# Reading side-chain swaps in a minibinder against a DUF1566 protein

The target, a Paracoccaceae DUF1566 domain-containing protein or one domain of it: MLLARKPFKKLNDYKAIVCAFAFLAPSTHAVSANSSKTYFSKGPVAVDVMEGLEWMRCSIGQVWSDETCVGEPMQLHYAAISVVLERTLASSGEGWRLPTRKELIALIETNDEPPMINAKYFPATYAGSYWTADKNRFLANGHWVVNFYTGHSYGRAANTQSFAIRLVKDR

The starting 80-residue, three-helix binder: MSEEELKYIVELIVKVLRKKKPNYKFKTEEQLERFKKDVKKFVESAEEKMEKEGIDEFTEDDLEEFMDTLRNLYEDVENQ

This is the structural model for those sequences.
């Protein structure tokens, strides 16, 4: 027997949710840092000291060469990510992982042209979507990706789609 | 959820959209009806998932994720 419990739930609840989100709209807090975020460059790695993170500067499928990323970023199904992580651990000896949605969004910077990222630190970034570690909490089959062409996240991606991968690790 | 609740939610979303795009309207009635179906399915799926997981309250992060998903639904319909 199903119990009618915690409604999310009534019309007034939805109204409050929609109206409250209008105050979180970017128009009031789009006061951007005038300068791009800087990282400490450590060869093929960009270090985010404030967040305690290290980023691979190249997308999976590219090779770090001559201070840039050479080759085409691979686009893979979500199921292939575990293989990528295993290979990366085997070759590097380090625990690289898929970034969270929040972590990957933090790489977004508004440019005149895509990709919407600081190319000084992340050269040759694919101007398209990258996998995050986060499933959409409100959809049964949705997964979050971050689209560096638009500079927005998208939470309706299916695991059968193919997207690019940028790895991160904790310091 | 009822058709009246759905109509109300969709009207609120359109009102928010018109603050940023004053001339906004759906291109066709078919586009609007599909958006309504998508919103209904999303809200009902979210309610079911929250109940199964015992989630009683939205955090600020939950609200942001919920609203970002609604924006994605709108964007998908607009790009048709």
């Amino acid at each position: 027997m199903l119990l009618a419990r915690k409604p999310f739930k009534k019309l007034n609840d939805y109204k409050a949710i929609v109206c409250a989100f209008a105050f979180l709209a970017p128009s009031t807090h789009a006061v951007s840092a005038n300068s791009s975020k800087t990282y400490f460059s450590k060869g093929p790695v960009a270090v985010d000291v404030m967040e305690g993170l290290e980023w691979m500067r190249c997308s999976i499928g590219q090779v770090w060469s001559d201070e840039t990323c050479v080759g085409e970023p691979m686009q893979l199904h979500y199921a292939a990510i575990s293989v990528v992580l295993e290979r990366t651990l085997a070759s590097s000896g380090e625990g690289w992982r898929l970034p969270t949605r929040k972590e990957l969004i933090a790489l977004i910077e508004t440019n005149d042209e895509p990709p919407m990222i600081n190319a000084k630190y992340f050269p040759a970034t694919y101007a398209g979507s990258y996998w995050t570690a986060d499933k959409n909490r409100f959809l049964a089959n949705g997964h979050w990706v971050v689209n560096f062409y638009t500079g927005h996240s998208y939470g309706r991606a299916a695991n059968t789609q193919s997207f690019a991968i940028r790895l991160v690790k904790d310091r | 959820m009822s058709e009246e609740e759905l109509k109300y939610i969709v009207e609120l979303i359109v009102k928010v959209l018109r603050k940023k795009k004053p001339n906004y309207k759906f291109k066709t009635e078919e586009q609007l009806e599909r958006f309504k179906k998508d919103v209904k399915k999303f809200v009902e799926s979210a309610e079911e998932k929250m109940e199964k997981e015992g989630i009683d309250e939205f955090t600020e992060d939950d609200l942001e994720e919920f609203m970002d998903t609604l924006r994605n639904l709108y964007e998908d319909v607009e790009n048709q």

The target site includes a helical stretch around Tyr14, a loop carrying Arg137, Phe138 and Leu139, and a strand and loop spanning Ser153 to Arg156. Every structure, gain, loss and tie described here is a computed estimate, not a measurement. Each variant alters the binder and is compared with the working design, the best so far.

## Alanine 46 to glycine, glutamate 47 to aspartate

What follows from shortening these helix 2 neighbours? Predicted affinity is far lower, and no reliable complex emerges. Ala46 originally rests on target Phe138, and Glu47 on target Phe8. Smaller side chains may lose that contact, and glycine may loosen the helix.

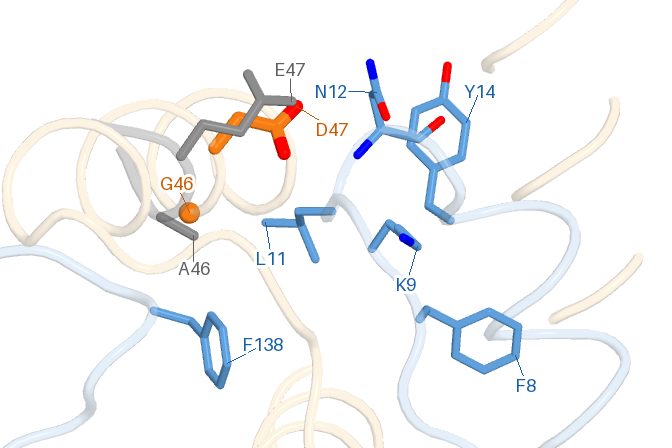
Positions 46 and 47 near target Phe8 and Phe138, with old side chains gray, new ones orange and target residues blue. These views use one predicted model apiece and draw its polar contacts as dashes; a bond that most other predictions lack is treated as absent in the text.

## Glutamate 47 to methionine, isoleucine 55 to arginine, glutamate 60 to lysine

How does a more positive binder fare? Predicted binding is reduced. Residue 47 trades target Phe8 for Tyr14, loop residue Arg55 brings like charge near target Arg137, and position 60 still lacks a steady partner. Removing two acids may suit this basic site poorly.

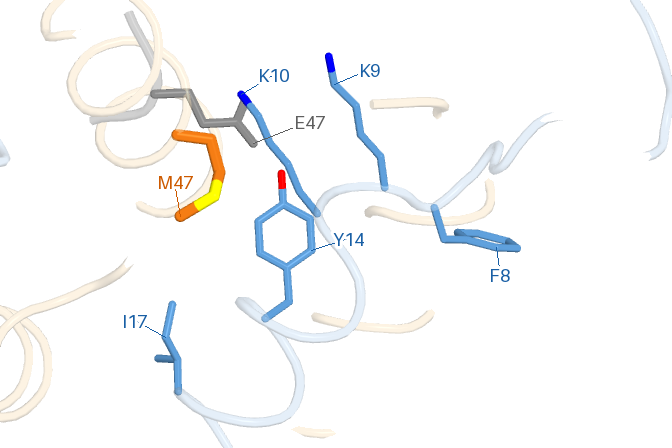
Glutamate 47 to methionine, near target Phe8 and Tyr14.

## Isoleucine 9 to valine, valine 43 to glutamine, glutamate 60 to tyrosine

What does one swap in each helix do? The combination is predicted to impair binding severely, leaving its placement uncertain. Ile9 and Val43 both lie against target Tyr14, so shrinking one and making the other polar may weaken that hydrophobic patch.

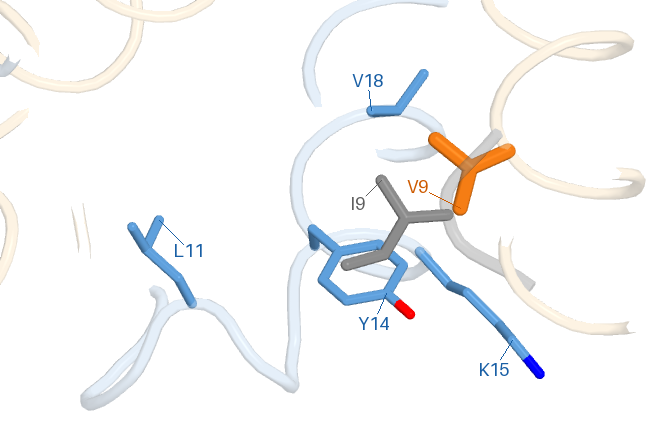
Isoleucine 9 to valine, near target Tyr14 and Val18.

## Lysine 49 to glutamine, isoleucine 55 to arginine, aspartate 56 to glutamate

What comes of altering helix 2 and the following loop? Predicted affinity is higher, and this becomes the working design. Lys49 lies against target Arg137 and Phe138, whereas Gln49 only grazes Arg137. Removing that positive charge might help, but Arg55 adds another nearby, and Glu56 merely brushes target Phe8. The contacts leave the gain unexplained.

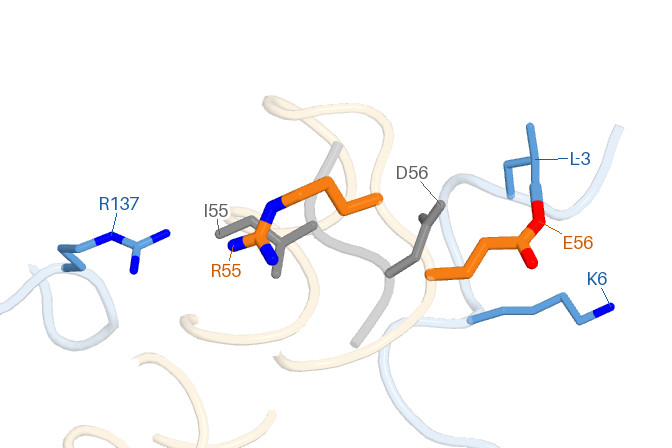
The swaps at 55 and 56, with target Lys6 and Arg137.

## Glutamate 5 to glutamine, aspartate 61 to serine, asparagine 72 to serine

How do these polar replacements in helices 1 and 3 perform? Predicted binding is greatly reduced, with no dependable pose. In the working design, Glu5 touches target Tyr14, Asp61 pairs with target Lys102, and Asn72 hydrogen-bonds to the backbone of target Ser153 and Gly155. Serine lacks the charge for the pairing and probably the reach for those bonds.

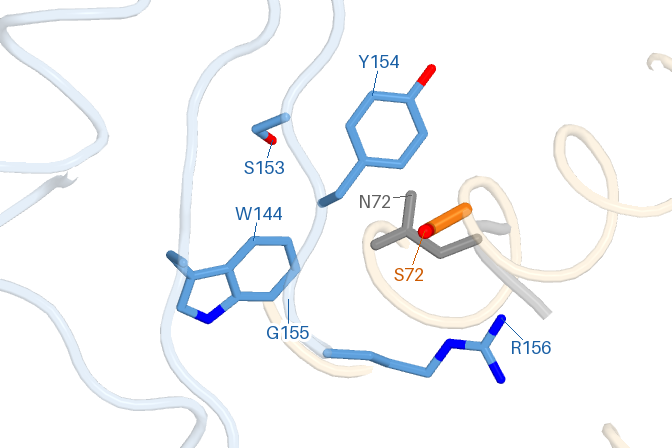
Asparagine 72 to serine, beside target Ser153 through Arg156.

## Aspartate 61 to glutamate, leucine 73 to glutamate, aspartate 76 to leucine

What if helix 3's acids are rearranged? Predicted affinity is much lower, and the binder cannot be placed reliably. Leucine cannot reproduce Asp76's hydrogen bond to target Tyr154 or its salt bridge to target Arg156. Leu73's nonpolar contact with Arg156 and Asp61's pairing with target Lys102 may also suffer.

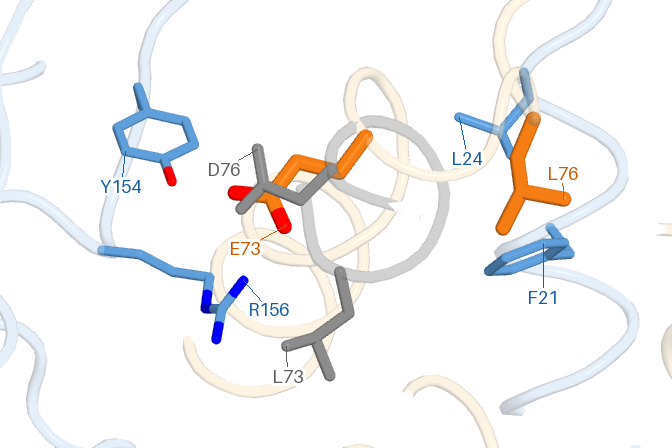
The swaps at 73 and 76, overlaid on the earlier pose near target Tyr154 and Arg156.

## Methionine 67 to leucine, asparagine 72 to aspartate

What is the effect of these similar-sized replacements in helix 3? They are predicted to impair binding strongly. Residue 67 moves from target Ala20 to Ile17 and Leu24. Asp72 gains a salt bridge to target Arg156 but loses the backbone bond to target Ser153, perhaps because aspartate lacks asparagine's hydrogen-bond donor. Binder Asp76 also leaves target Tyr154, so a new ion pair alone is a poor guide.

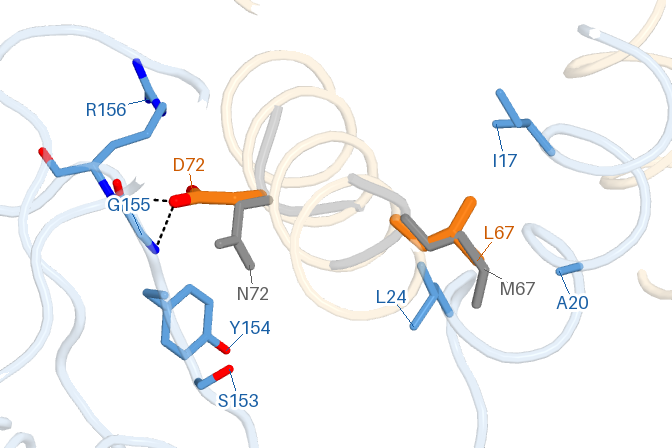
The swaps at 67 and 72, with target Ile17, Leu24, Ser153 and Arg156.

## Leucine 12 to serine, leucine 73 to isoleucine

What happens when leucines in helices 1 and 3 are replaced? Predicted binding is improved, and both swaps join the working design. Ser12 gives up leucine's contact with target Val18, while Ile73 stays against target Arg156. Elsewhere, binder Leu17 and Tyr74 reach target Phe23, and binder Asp38 pairs with Arg156. The benefit may be indirect, and neither swap can claim it alone.

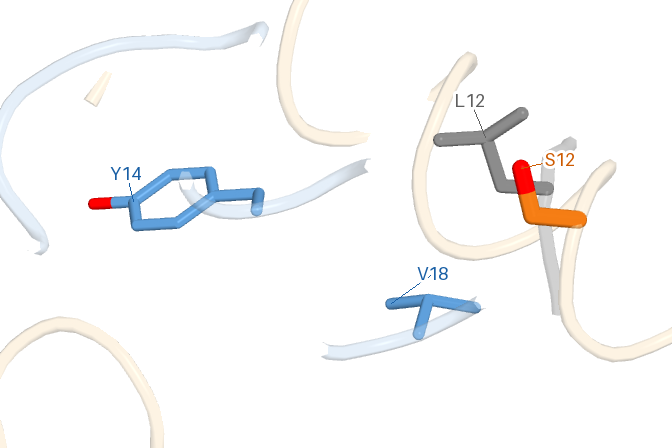
Leucine 12 to serine, near target Tyr14 and Val18.

## Valine 43 to tyrosine, glutamine 49 to aspartate, aspartate 76 to tyrosine

Where do two rings and a relocated acid lead? Predicted affinity is far lower, without a trustworthy complex. Val43 and Gln49, in helix 2, have little target contact by now. Asp76 holds target Tyr154 and Arg156, so losing its charge is a plausible cause, though Tyr43 could also crowd the fold.

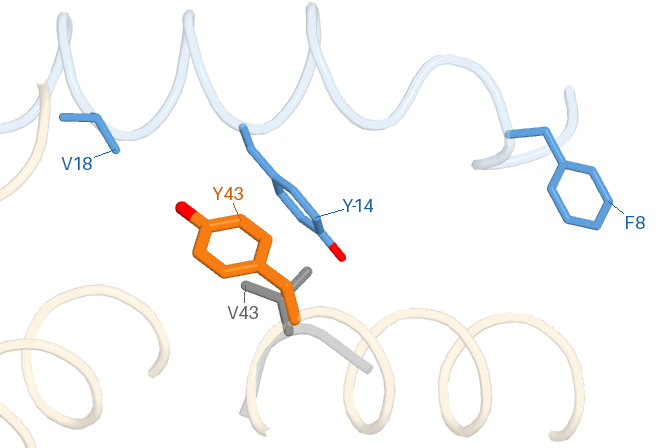
Valine 43 to tyrosine, near target Phe8 and Tyr14.

## Lysine 19 to valine, aspartate 61 to tyrosine, aspartate 62 to tyrosine

How does trading three charges for neutral side chains turn out? Predicted binding is reduced, and the binder shifts. Tyr62 still contacts target Arg137 and Phe138, but the aspartates' salt bridges to target Lys102 and Arg137 disappear. In helix 1, residue 19 leaves target Leu24, and binder Val16 and Leu17 leave target Phe23. Rings seem poor substitutes for these acids.

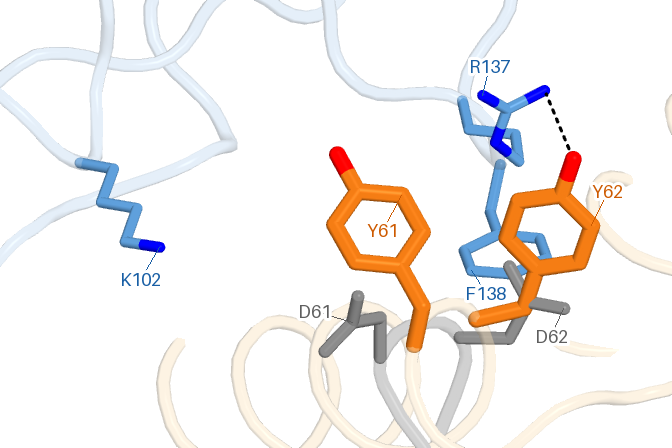
Aspartates 61 and 62 to tyrosine, by target Lys102, Arg137 and Phe138.

## Glutamine 49 to glutamate, leucine 70 to tyrosine, asparagine 72 to glutamate

What do two added acids and a ring bring? They are predicted to impair binding greatly, and the pose becomes uncertain. Gln49 and Leu70 contribute little direct contact. Like serine and aspartate, glutamate lacks the amide that Asn72 presents to the target backbone, a possible common cause.

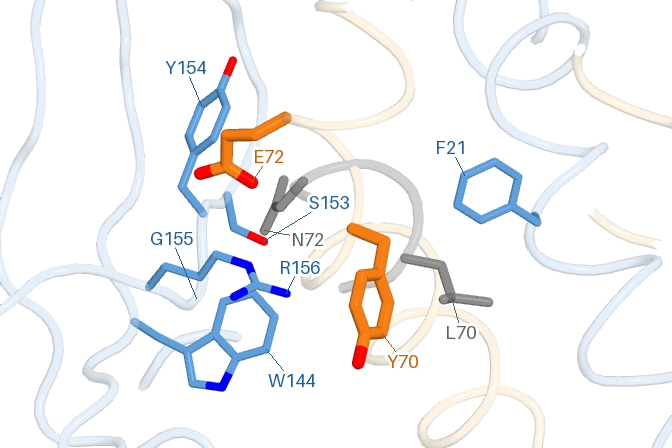
The swaps at 70 and 72, near target Phe21 and Ser153 through Arg156.

## Glutamate 60 to aspartate, aspartate 76 to isoleucine

What results from changing both ends of helix 3? Predicted affinity is much lower, with no convincing placement. Glu60 now pairs with target Arg5, which a shorter acid may miss. Isoleucine, like leucine, cannot make Asp76's polar bonds to target Tyr154 and Arg156.

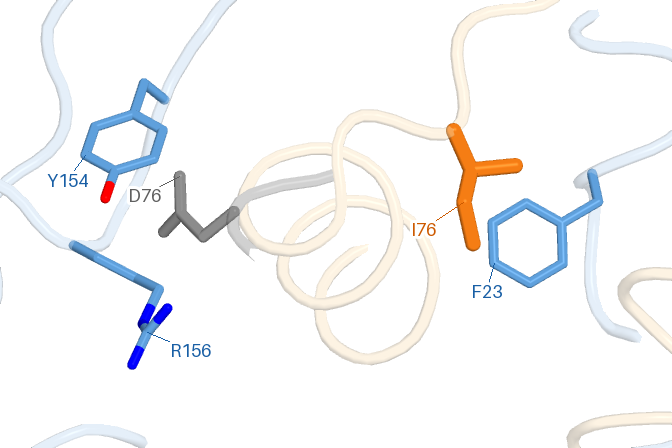
Aspartate 76 to isoleucine, overlaid on the earlier pose near target Tyr154 and Arg156.

## Threonine 59 to lysine, glutamate 65 to glutamine

How do a loop lysine and a helix 3 amide compare with the originals? Predicted binding is reduced. Neither residue at 59 holds the target steadily. Gln65 keeps the hydrogen bond to target Trp144 but loses glutamate's salt bridge and backbone bond to target Arg137. Charge probably matters here, since new ion pairs elsewhere do not compensate.

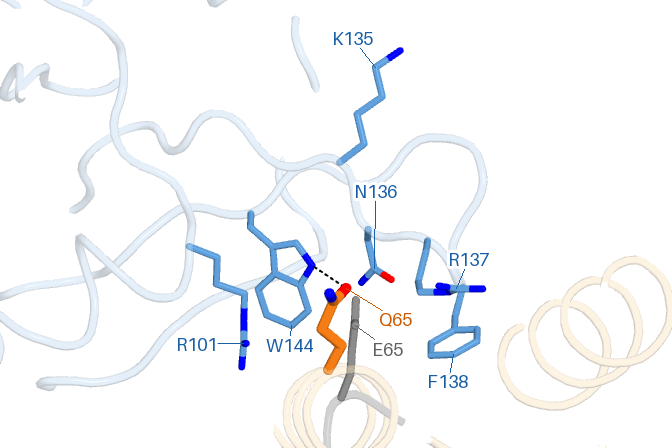
Glutamate 65 to glutamine, by target Arg137, Phe138 and Trp144.

## Leucine 17 to glycine, glutamate 47 to isoleucine, glutamate 64 to alanine

What is the outcome when each helix receives one of these swaps? Predicted affinity is lower. Gly17 loses target Phe23, residue 47 moves from target Phe8 and Tyr14 to Leu11, and position 64 loses a faint touch on target Thr28. Salt bridges from binder Asp38 and Asp61 also vanish, suggesting a wider loosening.

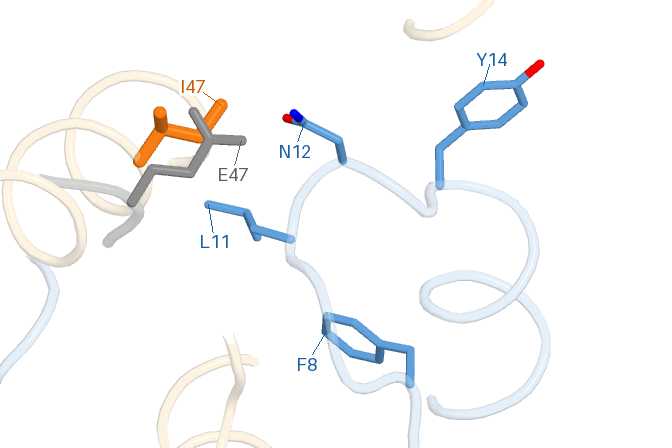
Glutamate 47 to isoleucine, near target Phe8, Leu11 and Tyr14.

## Aspartate 38 to glutamate, leucine 70 to arginine

What do longer side chains in helices 2 and 3 do? Predicted binding is sharply reduced, and no reliable pose is found. Glutamate may misalign Asp38's salt bridge to target Arg156. Leu70 has no steady target partner, so it may support the binder's core, which arginine or tyrosine could disturb.

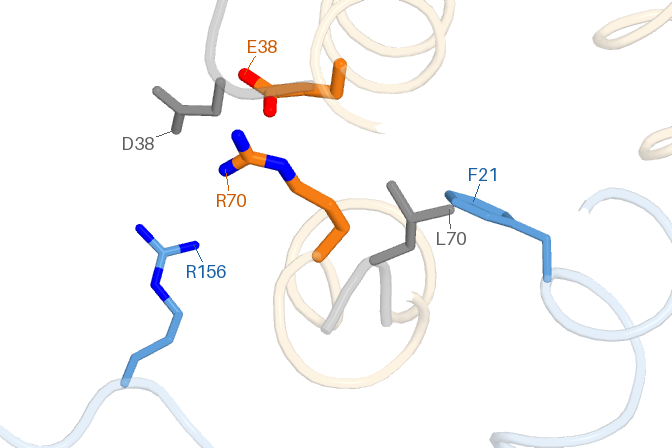
The swaps at 38 and 70, with target Phe21 and Arg156.

## Phenylalanine 42 to leucine, glutamate 47 to isoleucine

How does helix 2 respond to two aliphatic replacements? Predicted binding is essentially unchanged, and the working design stays. The pose shifts, yet Leu42 keeps phenylalanine's contacts with target Phe138 and Leu139, while Ile47 loses target Phe8 and Tyr14. Both positions appear to have some latitude, at least together.

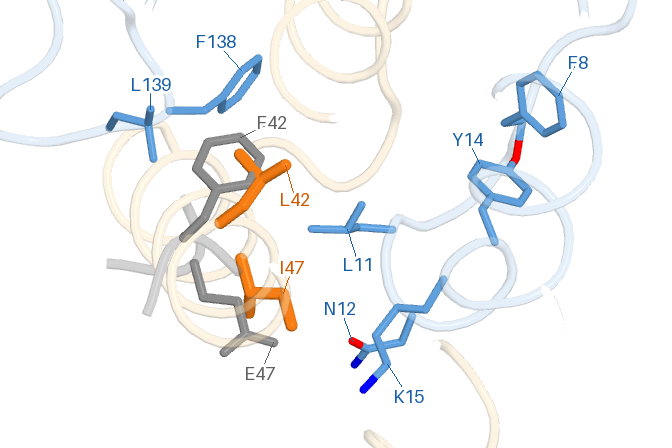
The swaps at 42 and 47, with target Phe8, Tyr14, Phe138 and Leu139.

## What the target wants

The best design carries Ser12, Gln49, Arg55, Glu56 and Ile73, with a confidently modelled interface and far higher predicted affinity than the start.

Its sequence: MSEEELKYIVESIVKVLRKKKPNYKFKTEEQLERFKKDVKKFVESAEEQMEKEGREEFTEDDLEEFMDTLRNIYEDVENQ

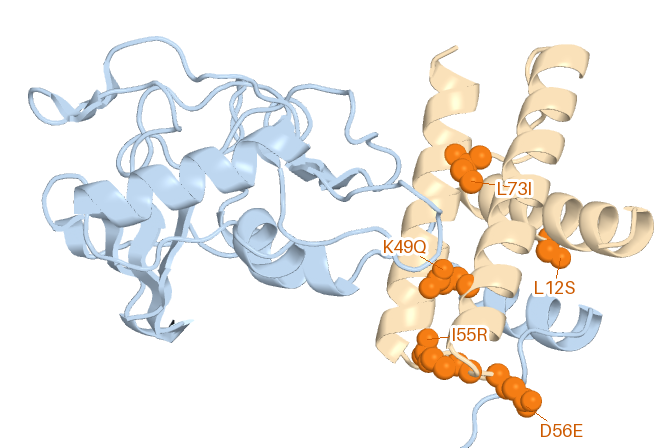
The final complex, with the target pale blue, the binder pale orange and changed side chains as orange spheres.

The predictions favor nonpolar cover for target Phe138, supplied by binder Phe42, Ala46, Met50, Phe58 and Phe66, and for target Phe23, supplied by binder Ile13, Val16, Leu17 and Tyr74. They favor acids facing the target's basic residues: binder Glu60 at Arg5, Asp61 at Lys102, Asp62 and Glu65 at Arg137, Asp68 at Arg101, and Asp38 and Asp76 at Arg156. Binder Asn72 offers an amide to the backbone of target Ser153 and Gly155.

Because swaps come in groups, individual roles remain inferences. Still, the predictions argue against replacing Asn72, Asp76 or Leu70, neutralizing the paired acids, and putting glycine into helices at the interface.